The surface to be bound here is helical and mixed: aromatic and aliphatic side chains lie among lysines, arginines and acids. A binder has to cover the greasy parts without leaving the charged and polar groups poorly matched. The target is the phycobiliprotein beta chain, from a family of light-harvesting proteins.

Target sequence: MRDAVTSLIKNYDVAGRYFDRNAIESLKSYFESGTQRVQAAKAINANAAAIVKQTGSKLFDEQPELIRPGGNAYTTRRYAACLRDLDYYLRYATYAIVAGSMDVLDERVLQGLRETYNSLGVPIGPTVRGIQIMKEIVKEQLGAAGIPNTSFVDEPFDYMTRELGEKDI

The binder is an 83-residue minibinder. Its helix 1 and helix 2 supply most of the contacts, along with the loop between them.

Starting binder sequence: MSDLVEELVEAIRELRQAIEEAAEDPDFENFLEVVKIFVRFNVRLLKRLMRRYGGEFSEEEREELKEAIRDFLRVARIVLEED

Computed backbone of the complex, before any changes:
Amino acid sequence: MRDAVTSLIKNYDVAGRYFDRNAIESLKSYFESGTQRVQAAKAINANAAAIVKQTGSKLFDEQPELIRPGGNAYTTRRYAACLRDLDYYLRYATYAIVAGSMDVLDERVLQGLRETYNSLGVPIGPTVRGIQIMKEIVKEQLGAAGIPNTSFVDEPFDYMTRELGEKDI
Amino acid sequence: MSDLVEELVEAIRELRQAIEEAAEDPDFENFLEVVKIFVRFNVRLLKRLMRRYGGEFSEEEREELKEAIRDFLRVARIVLEED
């Protein structure tokens, strides 16, 4: 669930334990996903602007109050800032896909957001929904490119929304 | 020893092939940074595998793994040094 590389090594890197068949099979499976991870990252990078734009459009169609007076994305500046944030989440999700590691999300995305939301009581709902919309659009783009849906594509987005949602309670 | 370690060796060869295919892609420059991240993490994993678990393999298995890993590292060095 966390860093796939760290998780694999940590689970089997215990002094005095035998390196067993399950560990080898897990490493083999991870290495075999390499071509798919690189091709997914290529496709996401090629479509990043469209993915971000579509994500924002769908989010604001669902929650129009966000772009009306009093909304967090009301004004040209705030709207642009929202799209920059979505691009930031997409960029680091792509890094997590190729690394097989959620550490980059913890260090670069979630640490700042958790601190801000915890200290200010800011509702996280629109952010969580936006990240989930982005996941579905990414999966559609990858499907159109012939790249099958896999857990390593879902995991960075689901991790971010889980960490944001669960930390508030 | 055995078919399972040979499958692991083949998976590492496929990992190298993924990088070679990316480097030959006409759009390589557009996603080079994610390829570098992929390469850096896998270099660390492969080195750690041999450092921590190299003693668990037979001499023949270890030499096959080392050969596959050296081939990966050669390609990795080329990708990471293009800066």

All structures and binding effects here are computed estimates from models, and none has been tested in the laboratory. Each round mutates the baseline, the best design so far. Mutations are carried forward only if the prediction improves; otherwise the next round returns to the same baseline.

Round 1. What happens if D27I and F38I are made together? In the binder's loop, Asp27 makes only slight contact with target Lys42. In helix 2, Phe38 lies against target Gly34, Val38 and Val98.

Result: the double mutant is expected to be a weaker binder, so the baseline stays. Ile38 keeps only Val98, and Ile27 finds no steady partner. Isoleucine is smaller than phenylalanine, which may cost nonpolar contact, but the two mutations are not separated.

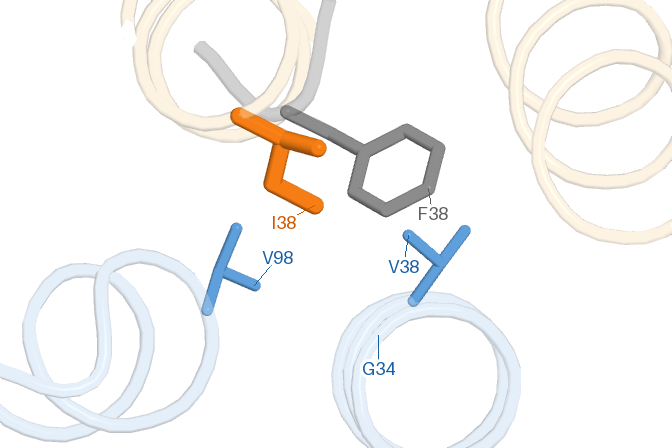
F38I near target Gly34, Val38 and Val98, with the old side chain gray, the new one orange and the target's residues blue. Throughout, dashed lines are the polar contacts of just the one model drawn; the text counts only contacts that most of the models share.

Round 2. Can L4K and D25Y replace a greasy contact and a charged one? Binder Leu4, early in helix 1, touches target Arg21, Ile24 and Glu25. Binder Asp25, in the loop, forms a salt bridge with target Lys42.

Result: predicted affinity is essentially unchanged, and the baseline stays. Lys4 now pairs with Glu25, while Tyr25 still rests on Lys42 without the salt bridge. A charge pair gained may offset one lost, though only the combination is tested.

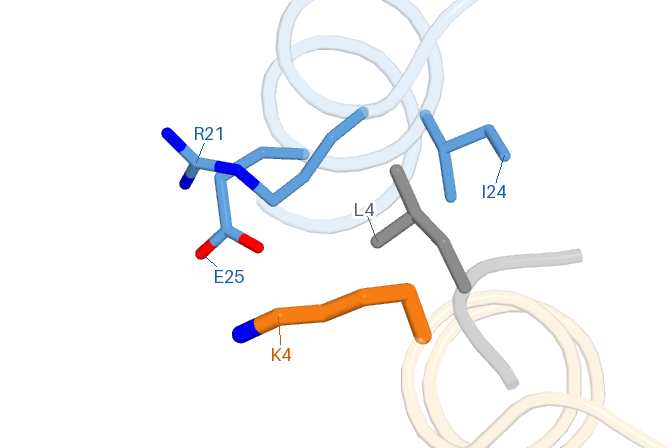
L4K near target Arg21, Ile24 and Glu25.

Round 3. How do I12H and F31M fare together? Binder Ile12, in the middle of helix 1, sits against target Phe31. Binder Phe31, near the start of helix 2, covers target Lys42 and Asn45.

Result: the pair is strongly disfavored by the calculation, and the baseline stays. The model does not settle on a reliable placement, so no new contacts can be read. Histidine is more polar than isoleucine and may suit a phenylalanine neighbor less well, but the blame cannot be divided.

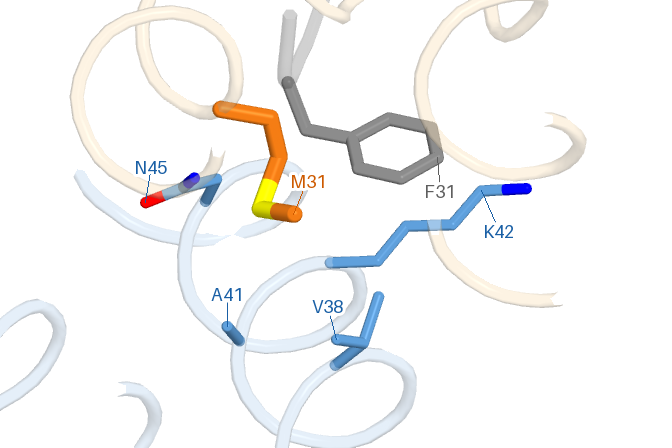
F31M near target Val38, Ala41, Lys42 and Asn45.

Round 4. What does F38L do alone? The baseline's Phe38 still touches target Gly34, Val38 and Val98.

Result: this mutant is less likely to bind, by the model, and the baseline stays. Leu38 keeps Val38 and Val98 but loses Gly34. Elsewhere, binder Arg44 gains a salt bridge with target Asp3, which evidently does not make up the difference. Leucine is smaller than phenylalanine and brings no polar contact in exchange, a possible reason for the loss.

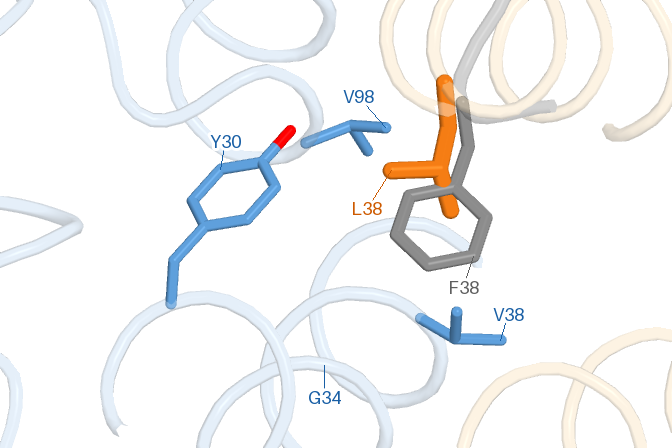
F38L near target Tyr30, Gly34, Val38 and Val98.

Round 5. Can the binder take A18K with L46I? Ala18, at the end of helix 1, touches target Thr35. Leu46, in helix 2, lies against target Phe31.

Result: a much weaker binder is predicted, and the baseline stays. The modeled arrangement is too uncertain to show what either new side chain does. Lysine adds both bulk and charge where alanine was small, which may be hard to fit, but L46I could also contribute.

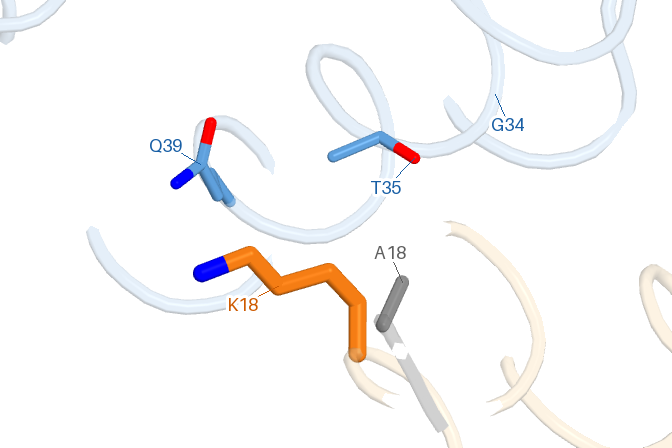
A18K near target Gly34, Thr35 and Gln39.

Round 6. What if Ile12 becomes a charged residue, I12K? In the baseline, this helix 1 side chain rests on target Phe31.

Result: predicted affinity falls sharply, and the baseline stays. The binder adopts a different pose, in which Lys12 touches target Met1 instead of Phe31. A likely reason is that a charged side chain is a poor replacement for a greasy one beside an aromatic ring.

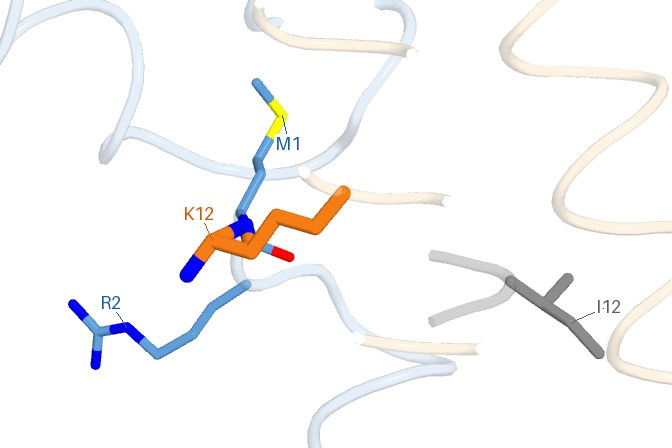
I12K near target Met1 and Arg2, with the old binder laid onto the new pose.

Round 7. Does A11E make use of a nearby positive charge? Ala11, in helix 1, makes a small contact with target Lys28.

Result: the calculation sees no real difference, and the baseline stays. Glu11 reaches Lys28 but also comes close to target Glu32, which carries the same charge. Attraction to one and repulsion from the other may roughly cancel. Small contacts also appear from binder Phe31 to target Arg91 and from binder Val34 to target Ala99.

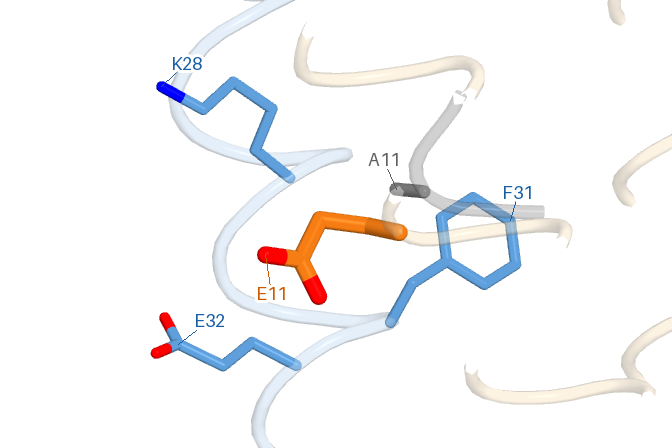
A11E near target Lys28, Phe31 and Glu32.

Round 8. Can histidine stand in for leucine in L8H? Binder Leu8, in helix 1, touches target Ile24, Leu27, Lys28 and Phe31 all at once.

Result: the mutant is heavily disfavored by the calculation, and the baseline stays. No dependable pose emerges, so the new contacts are unknown. Histidine is more polar than leucine, which plausibly suits this largely nonpolar group of neighbors less well.

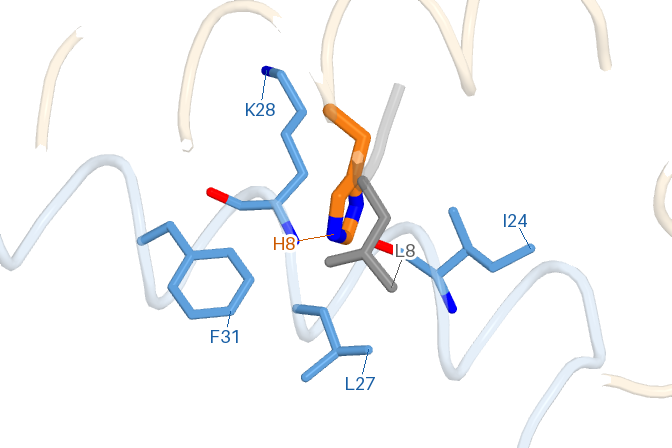
L8H near target Ile24, Leu27, Lys28 and Phe31.

Round 9. Is a slightly shorter greasy side chain enough in L15V? Binder Leu15, further along helix 1, lies against target Phe31.

Result: this is expected to be a weaker binder, and the baseline stays. Val15 still touches Phe31, and binder Phe41 gains a contact with target Ala4. Valine is smaller than leucine, so it may cover the ring less fully even though the contact remains.

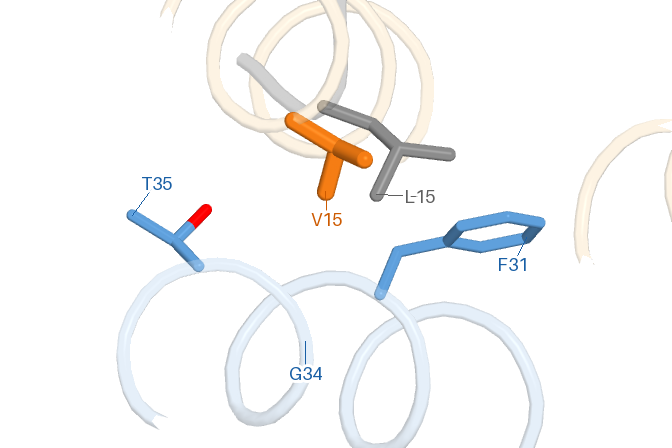
L15V near target Phe31, Gly34 and Thr35.

Round 10. What follows from reshaping two greasy positions with L8I and V34M? Binder Leu8 has the four target neighbors seen in round 8. Binder Val34, in helix 2, sits on target Tyr95 and Val98.

Result: predicted affinity drops by a large margin, and the baseline stays. Ile8 retains only a slight touch on Ile24, while Met34 keeps both of its neighbors. Binder Leu4 also loses Glu25. The change in side-chain shape at position 8 may matter, but V34M cannot be cleared.

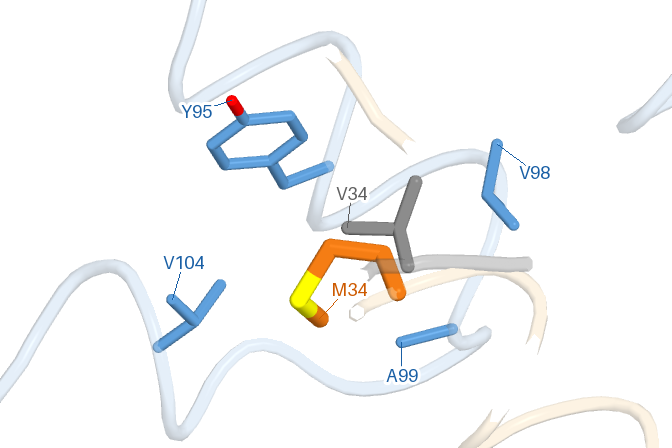
V34M near target Tyr95, Val98, Ala99 and Val104, with the old binder laid onto the new pose.

Round 11. What if position 38 becomes polar, F38Q? The baseline's Phe38 touches target Gly34, Val38 and Val98.

Result: this mutant is expected to be a stronger binder, and it becomes the new baseline. Gln38's side chain hydrogen-bonds to the backbone of target Val98. Binder Leu45 and Leu49 gain contact with target Leu27, and Leu49 also reaches Phe19. Contacts from binder Asp25 to Lys42 and from binder Arg52 to Asp13 weaken or vanish. The new polar contact may outweigh the lost aromatic surface.

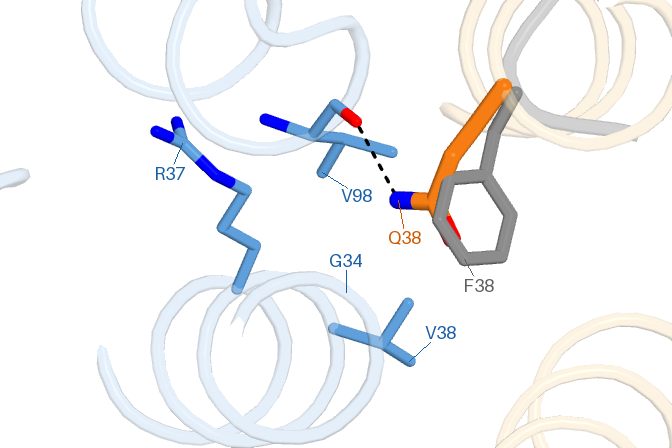
F38Q near target Gly34, Arg37, Val38 and Val98, with the old binder laid onto the new pose.

Round 12. Can two helix 2 side chains be changed together, F31Y and L45V? In the new baseline, binder Phe31 touches target Asn45, Thr94 and Tyr95. Binder Leu45 touches target Leu27, Tyr30 and Phe31.

Result: the pair is favored by the calculation and becomes the baseline, now with Gln38, Tyr31 and Val45. Tyr31 keeps all three neighbors; Val45 gives up Leu27. The salt bridge from binder Arg52 to target Asp13 returns, and the backbone of binder Asn42 hydrogen-bonds to target Tyr30. Tyrosine keeps the aromatic ring and adds a polar group, which may help, but the gain belongs to the pair.

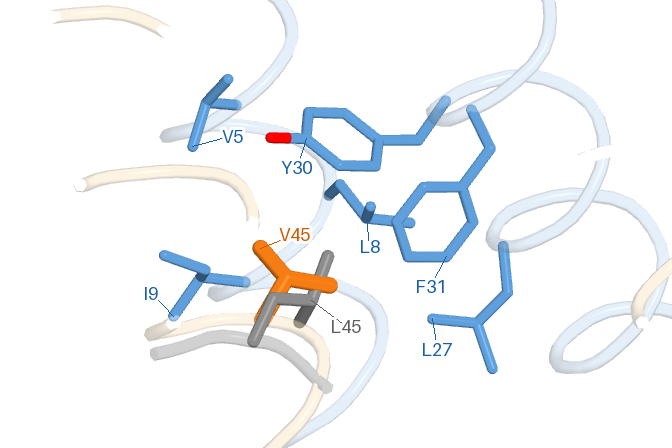
L45V near target Val5, Leu8, Ile9, Leu27, Tyr30 and Phe31.

Round 13. How do N42S and E56Q behave together? Binder Asn42, in helix 2, hydrogen-bonds to target Tyr30, partly through its backbone. Binder Glu56, near the end of that helix, lies against target Phe19.

Result: the double mutant is much less likely to bind, by the model, and the baseline stays. Ser42 makes only light contact with Tyr30 and Phe31. Gln56 gains Tyr18 and a hydrogen bond to the backbone of Phe19, yet the total is poor. Losing the Asn42 hydrogen bonds is a plausible cause, not an isolated one.

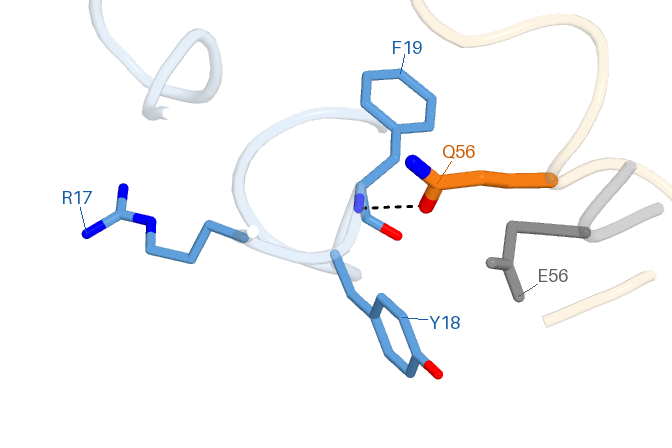
E56Q near target Arg17, Tyr18 and Phe19.

Round 14. What do N30E and V34S do to the start of helix 2? Binder Asn30 makes slight contact with target Tyr95. Binder Val34 covers Tyr95, Val98 and Ala99.

Result: a far weaker binder is predicted, and the baseline stays. Ser34 keeps only Val98, and Glu30 merely grazes Asn45. Binder Phe28 also loses target Ala41 and Lys42. Serine is smaller and more polar than valine, a likely handicap here, though N30E may share the blame.

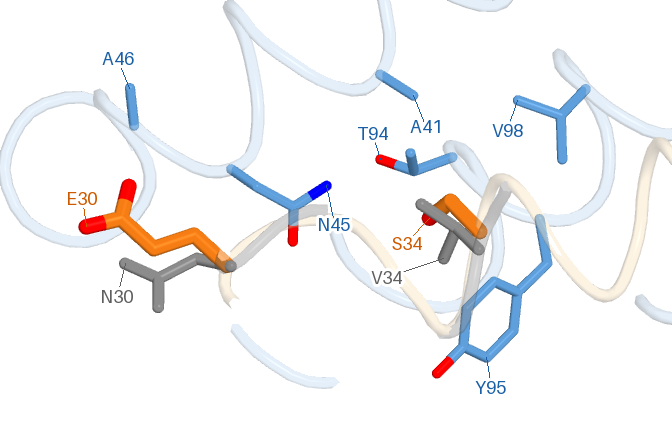
V34S and N30E near target Ala41, Asn45, Ala46, Thr94, Tyr95 and Val98, with the old binder laid onto the new pose.

Round 15. What if V34S comes with R74E instead? Val34 has the same three target neighbors, while binder Arg74, in helix 3, has no steady contact with the target.

Result: predicted affinity falls, and the baseline stays. Ser34 again keeps only Val98, and Glu74 still touches nothing steadily. The loss of nonpolar contact at position 34 is the likelier reason, though R74E is not tested alone.

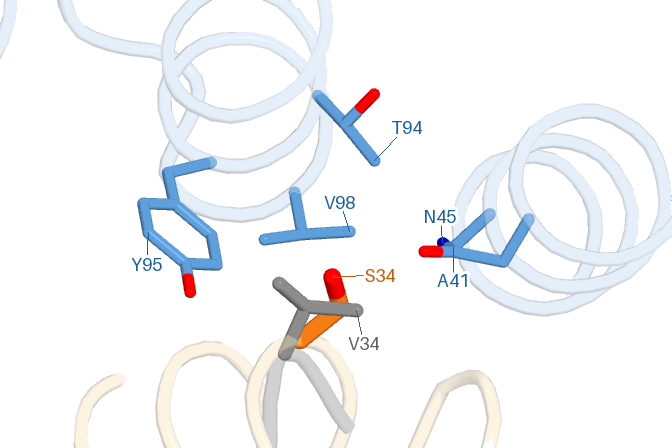
V34S near target Ala41, Asn45, Thr94, Tyr95 and Val98, with the old binder laid onto the new pose.

Round 16. What does N42S do by itself? The baseline's Asn42 holds target Tyr30 through the hydrogen bonds described in round 13.

Result: the single mutant is strongly disfavored by the calculation, and the baseline stays. Ser42 keeps a hydrogen bond to Tyr30 but loses the one from its backbone. Binder Asp25 and Phe28 also lose Lys42. Serine is smaller than asparagine and may hold this spot less well. N42S is thus enough for a large predicted loss; the effect of E56Q stays unknown.

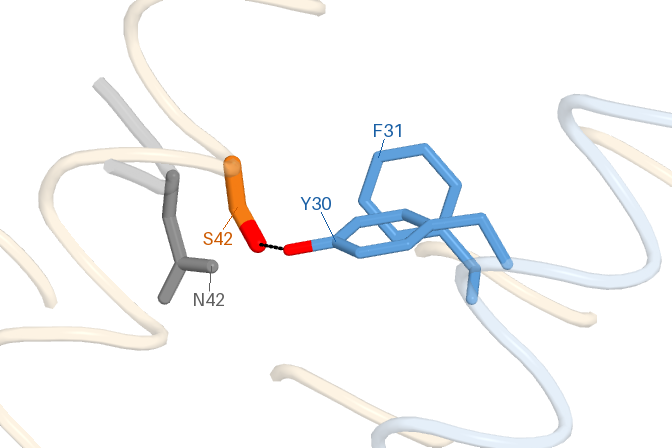
N42S near target Tyr30 and Phe31.

Round 17. Can two charged residues be replaced through D25I and R48E? Binder Asp25 forms a salt bridge with target Lys42, and binder Arg48, in helix 2, forms one with target Asp13.

Result: the pair is expected to be a weaker binder, and the baseline stays. Ile25 still touches Lys42, but Glu48 only brushes Ile9. Both salt bridges are gone, and Glu48 has the same charge as Asp13, a plausible reason for the loss. The shares of the two mutations are unresolved.

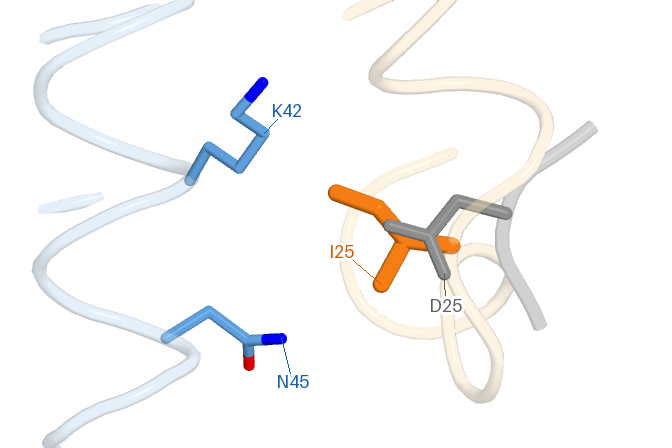
D25I near target Lys42 and Asn45.

The overall best is the round 12 design, carrying F38Q, F31Y and L45V. It is predicted to bind much more strongly than the starting design.

Final binder sequence: MSDLVEELVEAIRELRQAIEEAAEDPDFENYLEVVKIQVRFNVRVLKRLMRRYGGEFSEEEREELKEAIRDFLRVARIVLEED

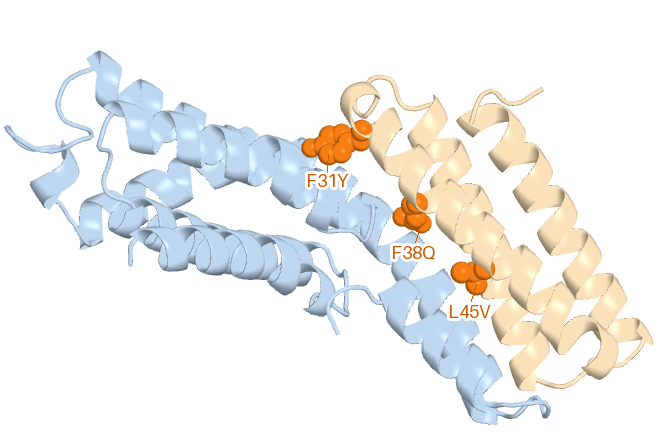
The whole final complex, with the target pale blue, the binder pale orange, and the side chains that differ from the start shown as orange spheres.

What does this target want from a binder? The predictions favor a greasy face on helix 1, with leucine at 8 and 15 and isoleucine at 12, set around target Phe31. Polar or charged replacements at 8 and 12 fare badly, and even valine at 15 costs something. On helix 2, valine at 34 looks preferable to serine near Tyr95 and Val98, although every test there includes a second mutation.

Nonpolar is not always best, however. At position 38, glutamine is favored over phenylalanine, leucine and, less cleanly, isoleucine. At position 42, asparagine is clearly preferred to serine beside Tyr30. Tyrosine at 31 and valine at 45 are favored as a pair, with their separate effects unknown.

Around the edge, the predictions favor charges opposite to the target's: the acid at 25 faces Lys42, and the arginines at 48 and 52 face Asp13. That lesson is softer, since position 25 tolerates tyrosine when L4K accompanies it. Glutamate at 11 brings no predicted gain, so a nearby opposite charge alone is not enough; like charges close by also count.